# A minibinder against a TlpA family disulfide reductase

The target was a TlpA family protein disulfide reductase from Alphaproteobacteria.

Target sequence: MLRRRDFILSTLALPLLAARPALAQEASLDDDLRNNLKSLEVLRGKVDDAAFDGRPVLVTFFASWCPPCRQEMEELAEYIDDNGNNVSMIAVNWMEGFVGRPNPRAVKRFVNFIHPSIPAVVGNDALGDRLGGIRAVPAVVIFDGQGKMVFRLGGGSERDIGRFFITKRRLTGIVNDLS

Starting binder sequence: DEEEFVRYVLFQAIQYAMFVVEESKLSKEEKERVRERVIEILRSASSPEEALERMIRLLEEMEKAGYSGEFIREVIKILKELLENVRRRREERQ

Computed backbone of the complex, before any changes:
């Protein structure tokens, strides 16, 4: 009886309670993770050593079916338009089969929507696990110039109801705090 | 497995419903009330399917009332597909 009334909250609370606050402290942009990112299949652009040149690094996960992912890409584009490329950004396509069937044409259209200075690559579950258990899109992780994770939003491990993608304003504040 | 799948589906549905609320023309106070309605759905629903069905109806009410934004129809469609996936997965286990 109590189990039925608490089912939804208990089900949702388990992932949140199992989400380890230390995950952000354990994830770092080390040689292994950089090599992983450089090895991913490329949809557009490239991820090579120039992506890891001492700037902050922003890794964002998206799917072509994901409306908030489109909104986040607009926020990132506006950031770049105002600030230039002072943040190295990488867009990681993932979870295409989570809603409906994978659609390569939709992925291509979505990539054309992403700001042209942002390379796009194909992710996988292992990469999501390495970044602290990313299980949903959108998700954003930001590393400082020394590879320390300084920000994470979305991805199923943390939520602020009504704010689960990064805005230009939030990113501006994060980058200013790193200066 | 099925429990983990259902958890991710519900979490996605909550986040996407909240995305619609935040992009709406509602006042700050109205947005808070809709957030509270989503929480009440989760607290009172007897199954993940019921929770999804009630969240879909909530968004459909918002669309009908003119609080629609660019994304509300897309999100309703996504939630309906998630609901069908949950139903299909349960049928496959029977």
């Amino acid at each position: 009886m109590l189990r039925r009334r608490d089912f939804i909250l208990s089900t949702l609370a388990l992932p949140l309670l199992a989400a380890r606050p230390a995950l952000a402290q354990e994830a770092s942009l080390d040689d292994d993770l950089r090599n992983n990112l450089k090895s991913l299949e490329v949809l557009r652009g490239k991820v090579d050593d120039a992506a890891f040149d001492g700037r902050p690094v922003l890794v964002t996960f998206f799917a072509s079916w994901c409306p908030p992912c489109r909104q986040e890409m607009e926020e990132l584009a506006e950031y770049i338009d105002d600030n230039g490329n002072n943040v190295s950004m990488i867009a990681v396509n993932w979870m295409e089969g989570f809603v409906g069937r994978p659609n390569p044409r939709a992925v291509k259209r979505f990539v054309n929507f992403i700001h042209p200075s942002i390379p796009a690559v194909v992710g996988n579950d292992a990469l999501g696990d390495r970044l602290g258990g990313i299980r949903a899109v959108p998700a954003v992780v930001i590393f400082d110039g020394q590879g320390k994770m300084v920000f994470r939003l979305g991805g199923g491990s943390e939520r602020d109801i009504g704010r689960f993608f990064i805005t230009k304003r939030r990113l501006t504040g994060i980058v200013n705090d790193l200066s | 497995d099925e429990e983990e799948f259902v958890r991710y589906v519900l979490f996605q549905a909550i986040q996407y419903a909240m995305f619609v609320v935040e992009e709406s023309k509602l006042s700050k106070e109205e947005k808070e009330r809709v957030r509270e309605r989503v929480i009440e759905i989760l607290r009172s629903a007897s199954s993940p399917e019921e929770a999804l069905e009630r969240m879909i109806r909530l968004l459909e009410e918002m669309e009908k009332a003119g609080y629609s934004g660019e994304f509300i129809r897309e999100v309703i469609k996504i939630l309906k597909e998630l609901l069908e996936n949950v139903r299909r997965r349960r049928e496959e286990r029977q």

Nothing was measured in the lab: every structure and every outcome here is a computational prediction.

## Helix 1 and the target's loops

In the first step, the Glu22Leu variant was compared with the starting sequence, and its predicted binding was judged worse. Binder Glu22, in helix 1, had rested against target Gly162, and leucine did the same. The contacts did not explain the loss, although a glycine offers little surface for burying a hydrophobic side chain.

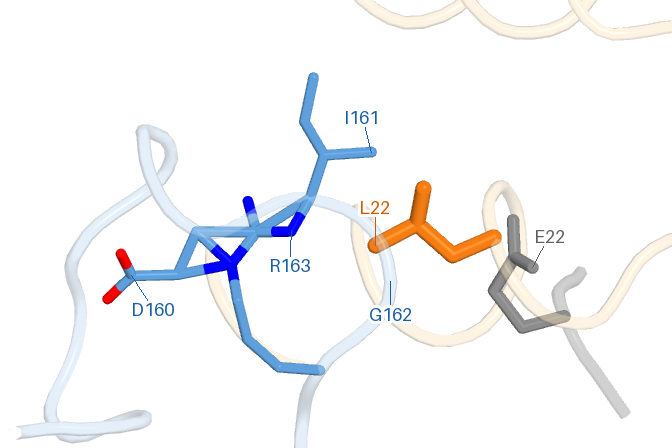
Glu22Leu beside target Asp160, Ile161, Gly162 and Arg163, with the old side chain in gray, the new one in orange and target residues in blue. In every panel, a dashed line is a polar contact in that particular model; the text goes by what most predictions agree on, which may be fewer bonds.

With Glu4Ala and Gln12Glu together, both in helix 1, the binder was predicted to grip the target less well. Glu4 had only grazed target Arg135, while Gln12 had lain against target Phe98 and Ala136. The variant could not be placed reliably, so its contacts were unknown. A charge beside those nonpolar residues might have been costly, but the two mutations could not be separated.

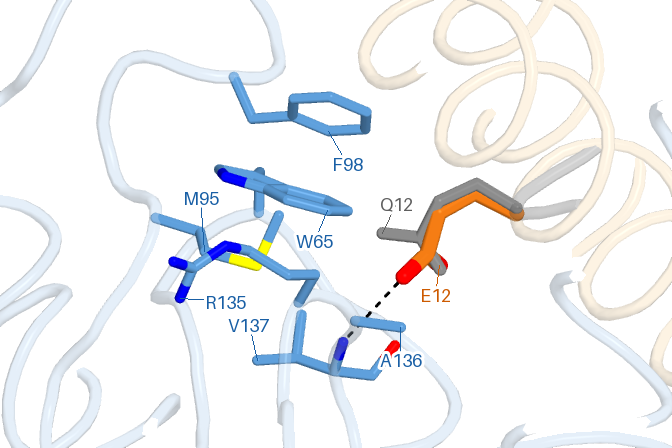
Gln12Glu with target Trp65, Phe98, Ala136 and Val137.

## Around target Pro67 and Phe98

Predicted binding after Glu70Lys was about the same. Binder Glu70, in the loop before helix 4, had made no consistent contact with the target, and the lysine merely brushed target Gln71. A charge reversal with so little contact apparently mattered little, and it was not kept at this step.

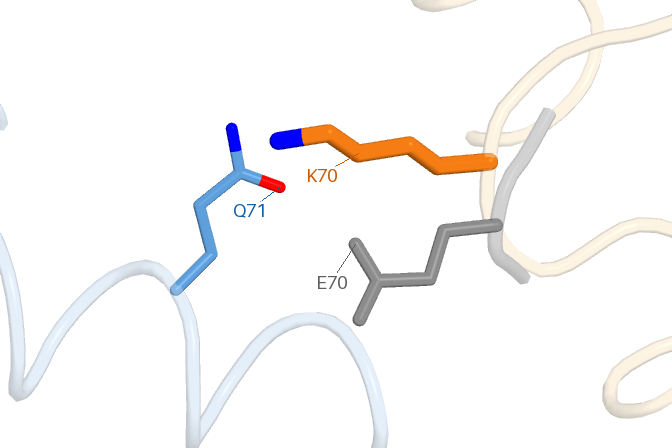
Glu70Lys beside target Gln71.

Next, Phe71Tyr was set against the parent sequence, and its computed binding came out better. This helix 4 ring had packed against target Pro67; as tyrosine it held that contact and also reached target Arg70. Elsewhere, binder Pro48 lost touch with target Phe7. Tyrosine probably suited a spot where a nonpolar proline borders polar residues, since it adds a hydroxyl without giving up the ring. Tyr71 became part of the parent sequence.

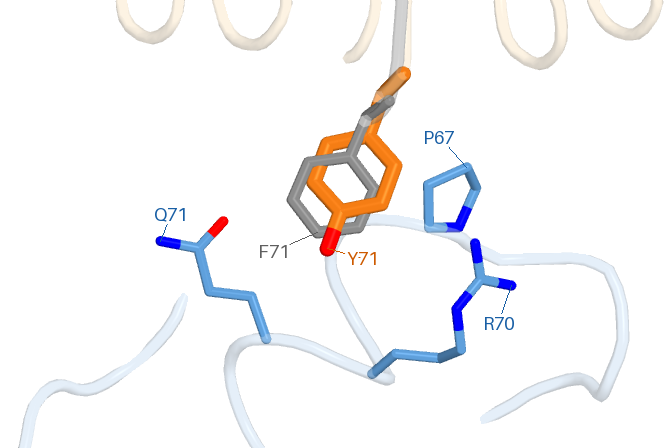
Phe71Tyr with target Pro67, Arg70 and Gln71.

With Phe19Thr and Glu81Ala, the binder's modelled grip was far worse. Phe19, in helix 1, had spanned target Pro67, Pro68, Gln71 and Phe165, and threonine retained only Phe165. In helix 4, Ala81 scarcely reached target Val99, against which the glutamate had packed. Binder Tyr16 also lost target Phe164, and new backbone hydrogen bonds from binder Gln12 and Gln15 did not compensate. Removing the ring was the larger disruption, though this step alone could not assign the cause.

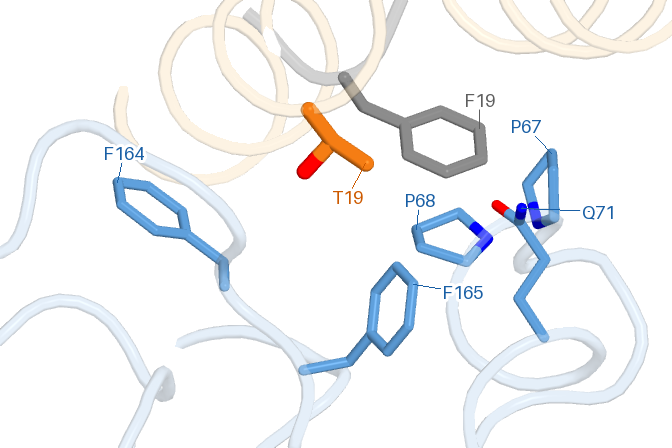
Phe19Thr with target Pro67, Pro68, Gln71, Phe164 and Phe165.

Binding after Phe5Tyr and Glu70Lys was predicted to be stronger. In helix 1, Tyr5 preserved the phenylalanine's packing against target Phe98 and added a hydrogen bond to that residue's backbone. Binder Lys70 now formed a salt bridge with target Glu74, where the glutamate had made no lasting contact. Glu70Lys alone had been neutral, which might point to Tyr5, but that was before Tyr71 and without the salt bridge, so either mutation could have contributed. Both were carried forward.

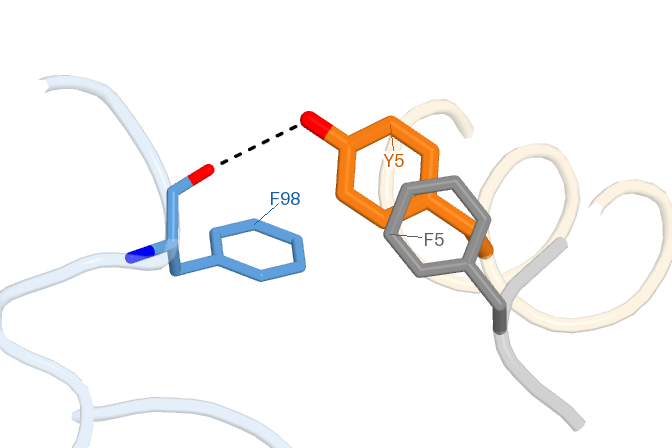
Phe5Tyr beside target Phe98.

The Phe19Gln variant was weighed against this new parent sequence, and its predicted binding was far worse. Glutamine still touched target Pro68, Phe164 and Phe165, and hydrogen-bonded to the Phe164 backbone, but it lost the ring's contacts with target Pro67 and Gln71. Binder Tyr16 also gave up its hydrogen bond to the backbone of target Val137. Although binder Gln15 gained backbone hydrogen bonds, polar contacts seemed a poor substitute for an aromatic face against prolines and phenylalanines.

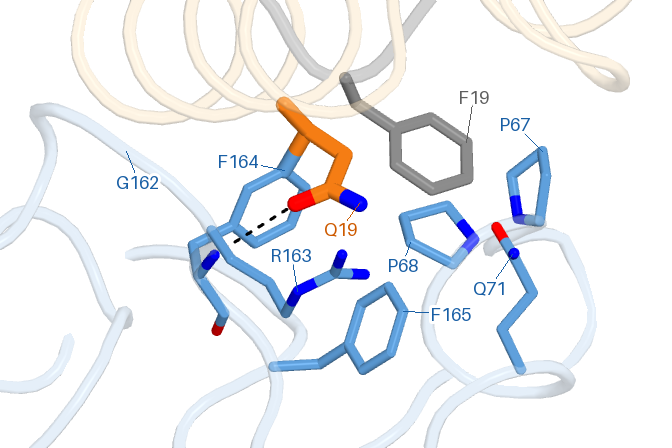
Phe19Gln with target Pro67, Pro68, Gln71, Phe164 and Phe165.

## The flank of helix 2

With Ile39Glu, the binder was expected to hold the target about as well as before. Binder Ile39, in helix 2, had touched target Ile161 in the starting design, but in the current parent sequence it had no persistent partner, and neither did the glutamate. That probably explained why so large a chemical change was tolerated. Isoleucine stayed.

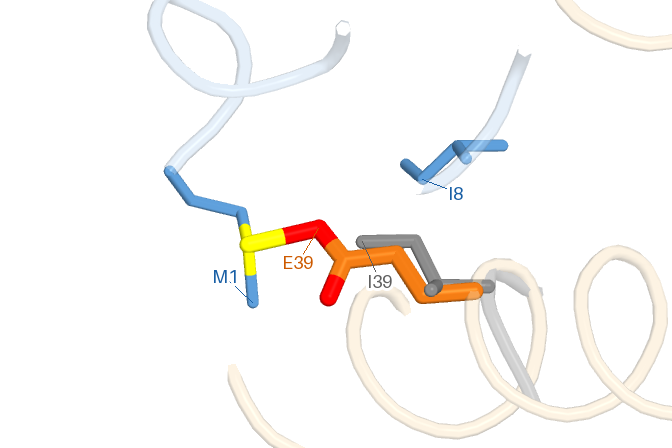
Ile39Glu with target Met1 and Ile8.

## Helices 1 and 4, from target Trp65 to Phe165

Computed binding after Phe11Ala and Glu74Arg was much weaker. Phe11, in helix 1, had covered target Gly156, Ser157, Glu158 and Ile161, whereas alanine touched only target Arg135. In helix 4, binder Glu74 had paired with target Arg70; the arginine instead lay against target Pro67 and hydrogen-bonded to the Trp65 backbone. The binder shifted on the target, losing the Tyr5 hydrogen bond and the Lys70 salt bridge while making new contacts through Tyr8 and Gln15. Either the missing ring or the reversed charge could have unseated it.

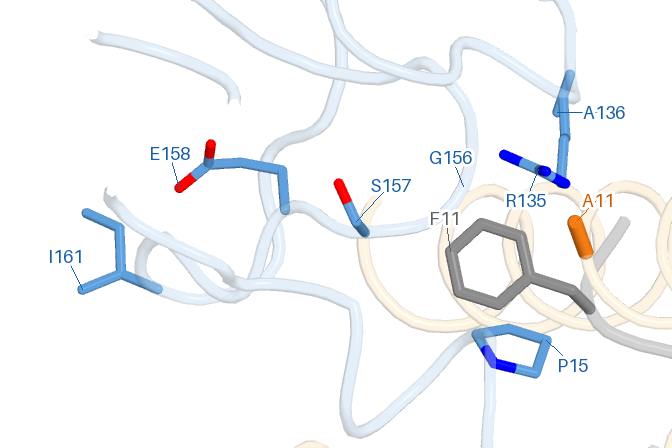
Phe11Ala with target Arg135, Gly156, Ser157, Glu158 and Ile161.

When Gln12Phe was compared with the parent sequence, its predicted binding was judged about equivalent. Glutamine had packed against target Phe98 and Ala136; phenylalanine kept Phe98 but exchanged Ala136 for target Trp65. Binder Tyr5 lost its hydrogen bond to the Phe98 backbone. There was evidently room for a ring here, but the gains and losses may have cancelled, and the mutation was not kept.

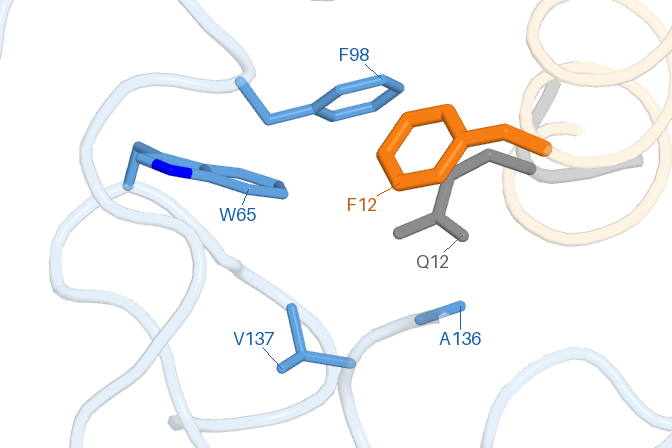
Gln12Phe with target Trp65, Phe98, Ala136 and Val137.

With Phe19Met, the binder was predicted to grip far less well. Methionine reached target Pro68 and Phe164 but not Pro67, Gln71 or Phe165. The salt bridge from binder Lys70 also disappeared, as did the contact between binder Ile78 and target Trp65. Being hydrophobic was apparently not enough at this position: a flexible chain did not cover the patch as the flat ring had.

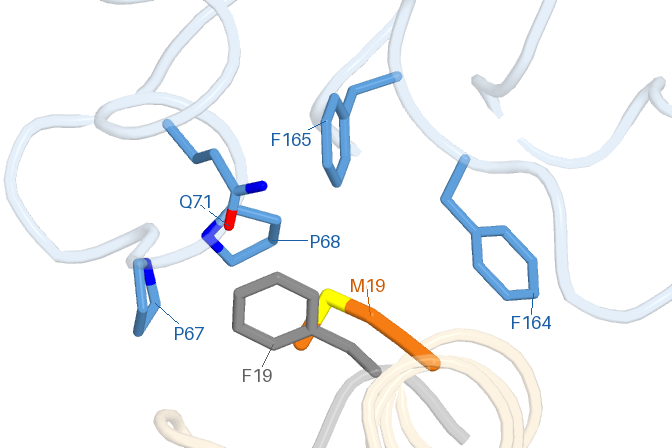
Phe19Met with target Pro67, Pro68, Gln71, Phe164 and Phe165.

After Gln12His, modelled binding was stronger. Histidine retained the glutamine's contacts with target Phe98 and Ala136, added target Trp65, and hydrogen-bonded to the backbone of target Val137. Phenylalanine had also reached Trp65 without any benefit, so the advantage probably lay in a smaller ring that could both pack and make a hydrogen bond. His12 entered the parent sequence.

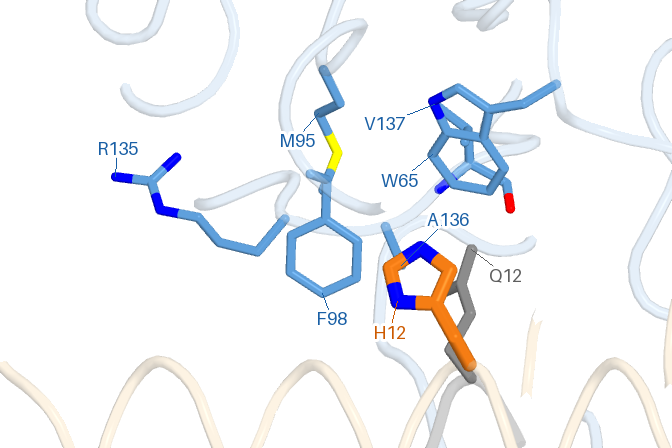
Gln12His with target Trp65, Phe98, Ala136 and Val137.

The Phe19Ile variant was then assessed against the parent sequence, and its computed binding was far worse. Isoleucine kept target Pro68, Phe164 and Phe165 but lost Pro67 and Gln71. The binder moved in its site, and its Glu23 picked up a hydrogen bond to target Gln71. Like threonine, glutamine and methionine, isoleucine failed to bridge from Pro67 and Gln71 to the target's phenylalanines, which suggested that the ring's breadth and shape were what mattered.

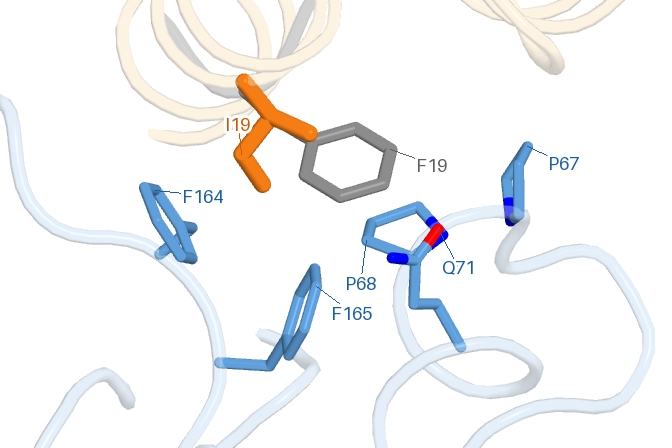
Phe19Ile with target Pro67, Pro68, Gln71, Phe164 and Phe165.

With Glu74Lys and Glu81Ala, the binder's predicted hold was about the same. Lys74 still packed against target Pro67 but gave up the salt bridge to target Arg70, and Ala81 kept only a glancing contact with target Val99. Binder Tyr16 gained target Pro67, while His12 lost target Trp65 and Tyr71 lost a hydrogen bond to target Gln71. Neither mutation was kept. Both glutamates looked dispensable, which suggested, without proving it, that the earlier large losses involving them had owed more to removing Phe19 and Phe11.

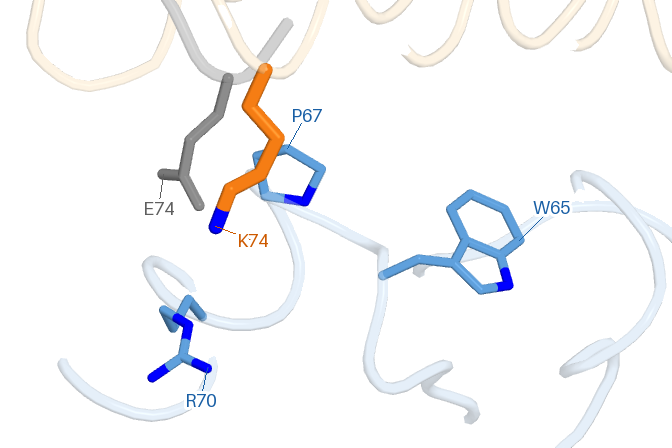
Glu74Lys with target Trp65, Pro67 and Arg70.

Binding after Ile78Val and Glu81Gly, both in helix 4, was computed to be stronger. Valine kept the isoleucine's contacts with target Trp65 and Val99 but lost Pro67, and glycine hardly met Val99, where the glutamate had packed. The gains came in helix 1: Glu4 formed a salt bridge with target Arg135, and Gln15 packed against target Ile161 and hydrogen-bonded to the Asp160 backbone, although Tyr5 lost its hydrogen bond. Less bulk on helix 4 may have let the binder settle more favorably, but neither mutation was tested alone. Both were carried forward.

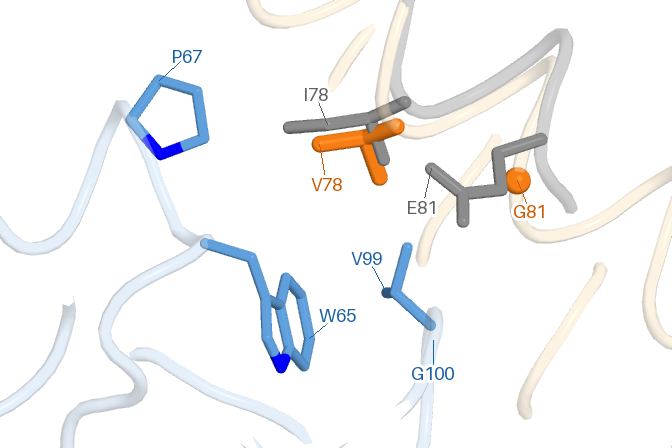
Ile78Val and Glu81Gly with target Trp65, Pro67, Val99 and Gly100.

The His12Gln and Tyr16Met variant was compared with that parent sequence, and its predicted binding was judged worse. Gln12 kept target Trp65, Ala136 and the hydrogen bond to the Val137 backbone, but lost Phe98. Tyr16, in helix 1, had lain across target Trp65, Cys66, Pro67 and Pro68 and had also hydrogen-bonded to the Val137 backbone; methionine touched only Pro68. Binder Arg7 came close to the like-charged target Arg135, and Gln15 lost its Asp160 and Ile161 contacts. Position 16 gave up more, but the pair also undid the favorable histidine, so both may have contributed.

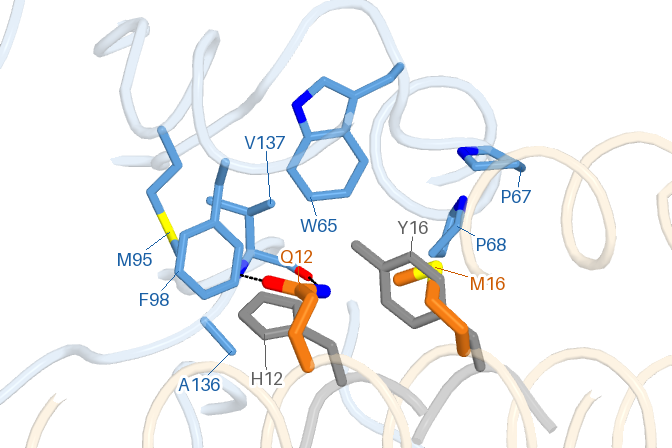
His12Gln and Tyr16Met with target Trp65, Pro67, Pro68, Phe98 and Val137.

## The interface as a whole

The best design carried Phe5Tyr, Gln12His, Glu70Lys, Phe71Tyr, Ile78Val and Glu81Gly. It was predicted to bind far better than the starting sequence, and its interface was modelled with confidence.

Final binder sequence: DEEEYVRYVLFHAIQYAMFVVEESKLSKEEKERVRERVIEILRSASSPEEALERMIRLLEEMEKAGYSGKYIREVIKVLKGLLENVRRRREERQ

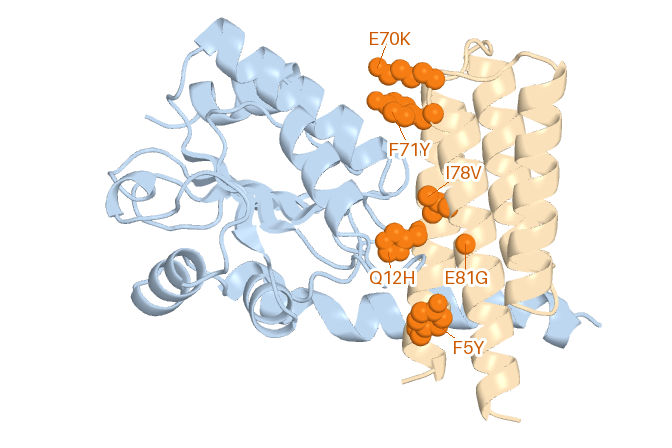
The whole final complex, with the target in pale blue, the binder in pale orange and the side chains that differ from the start as orange spheres.

For this target, the predictions favored a row of rings along binder helix 1. The clearest requirement was Phe19, spanning target Pro67, Pro68, Gln71, Phe164 and Phe165. At position 12 they favored histidine, which could pack against target Trp65 and Phe98 while hydrogen-bonding to the Val137 backbone. Phe11 against target Gly156 and Ile161, and Tyr16 over target Trp65 to Pro68, also looked worth keeping, although each was replaced only alongside another mutation.

Around that core, the predictions favored Tyr71 where target Pro67 meets Arg70. Two further changes were favored as pairs: Tyr5 by target Phe98 with Lys70 by target Glu74, and the smaller Val78 and Gly81 near target Val99. Binder positions 39 and 74 appeared tolerant of a change in charge. What the predictions disfavored most was a non-aromatic residue at position 19, followed by leucine at 22 and, less certainly, glutamate at 12 or loss of the ring at 11 or 16. In these models, extra hydrogen bonds elsewhere did not make up for lost aromatic packing.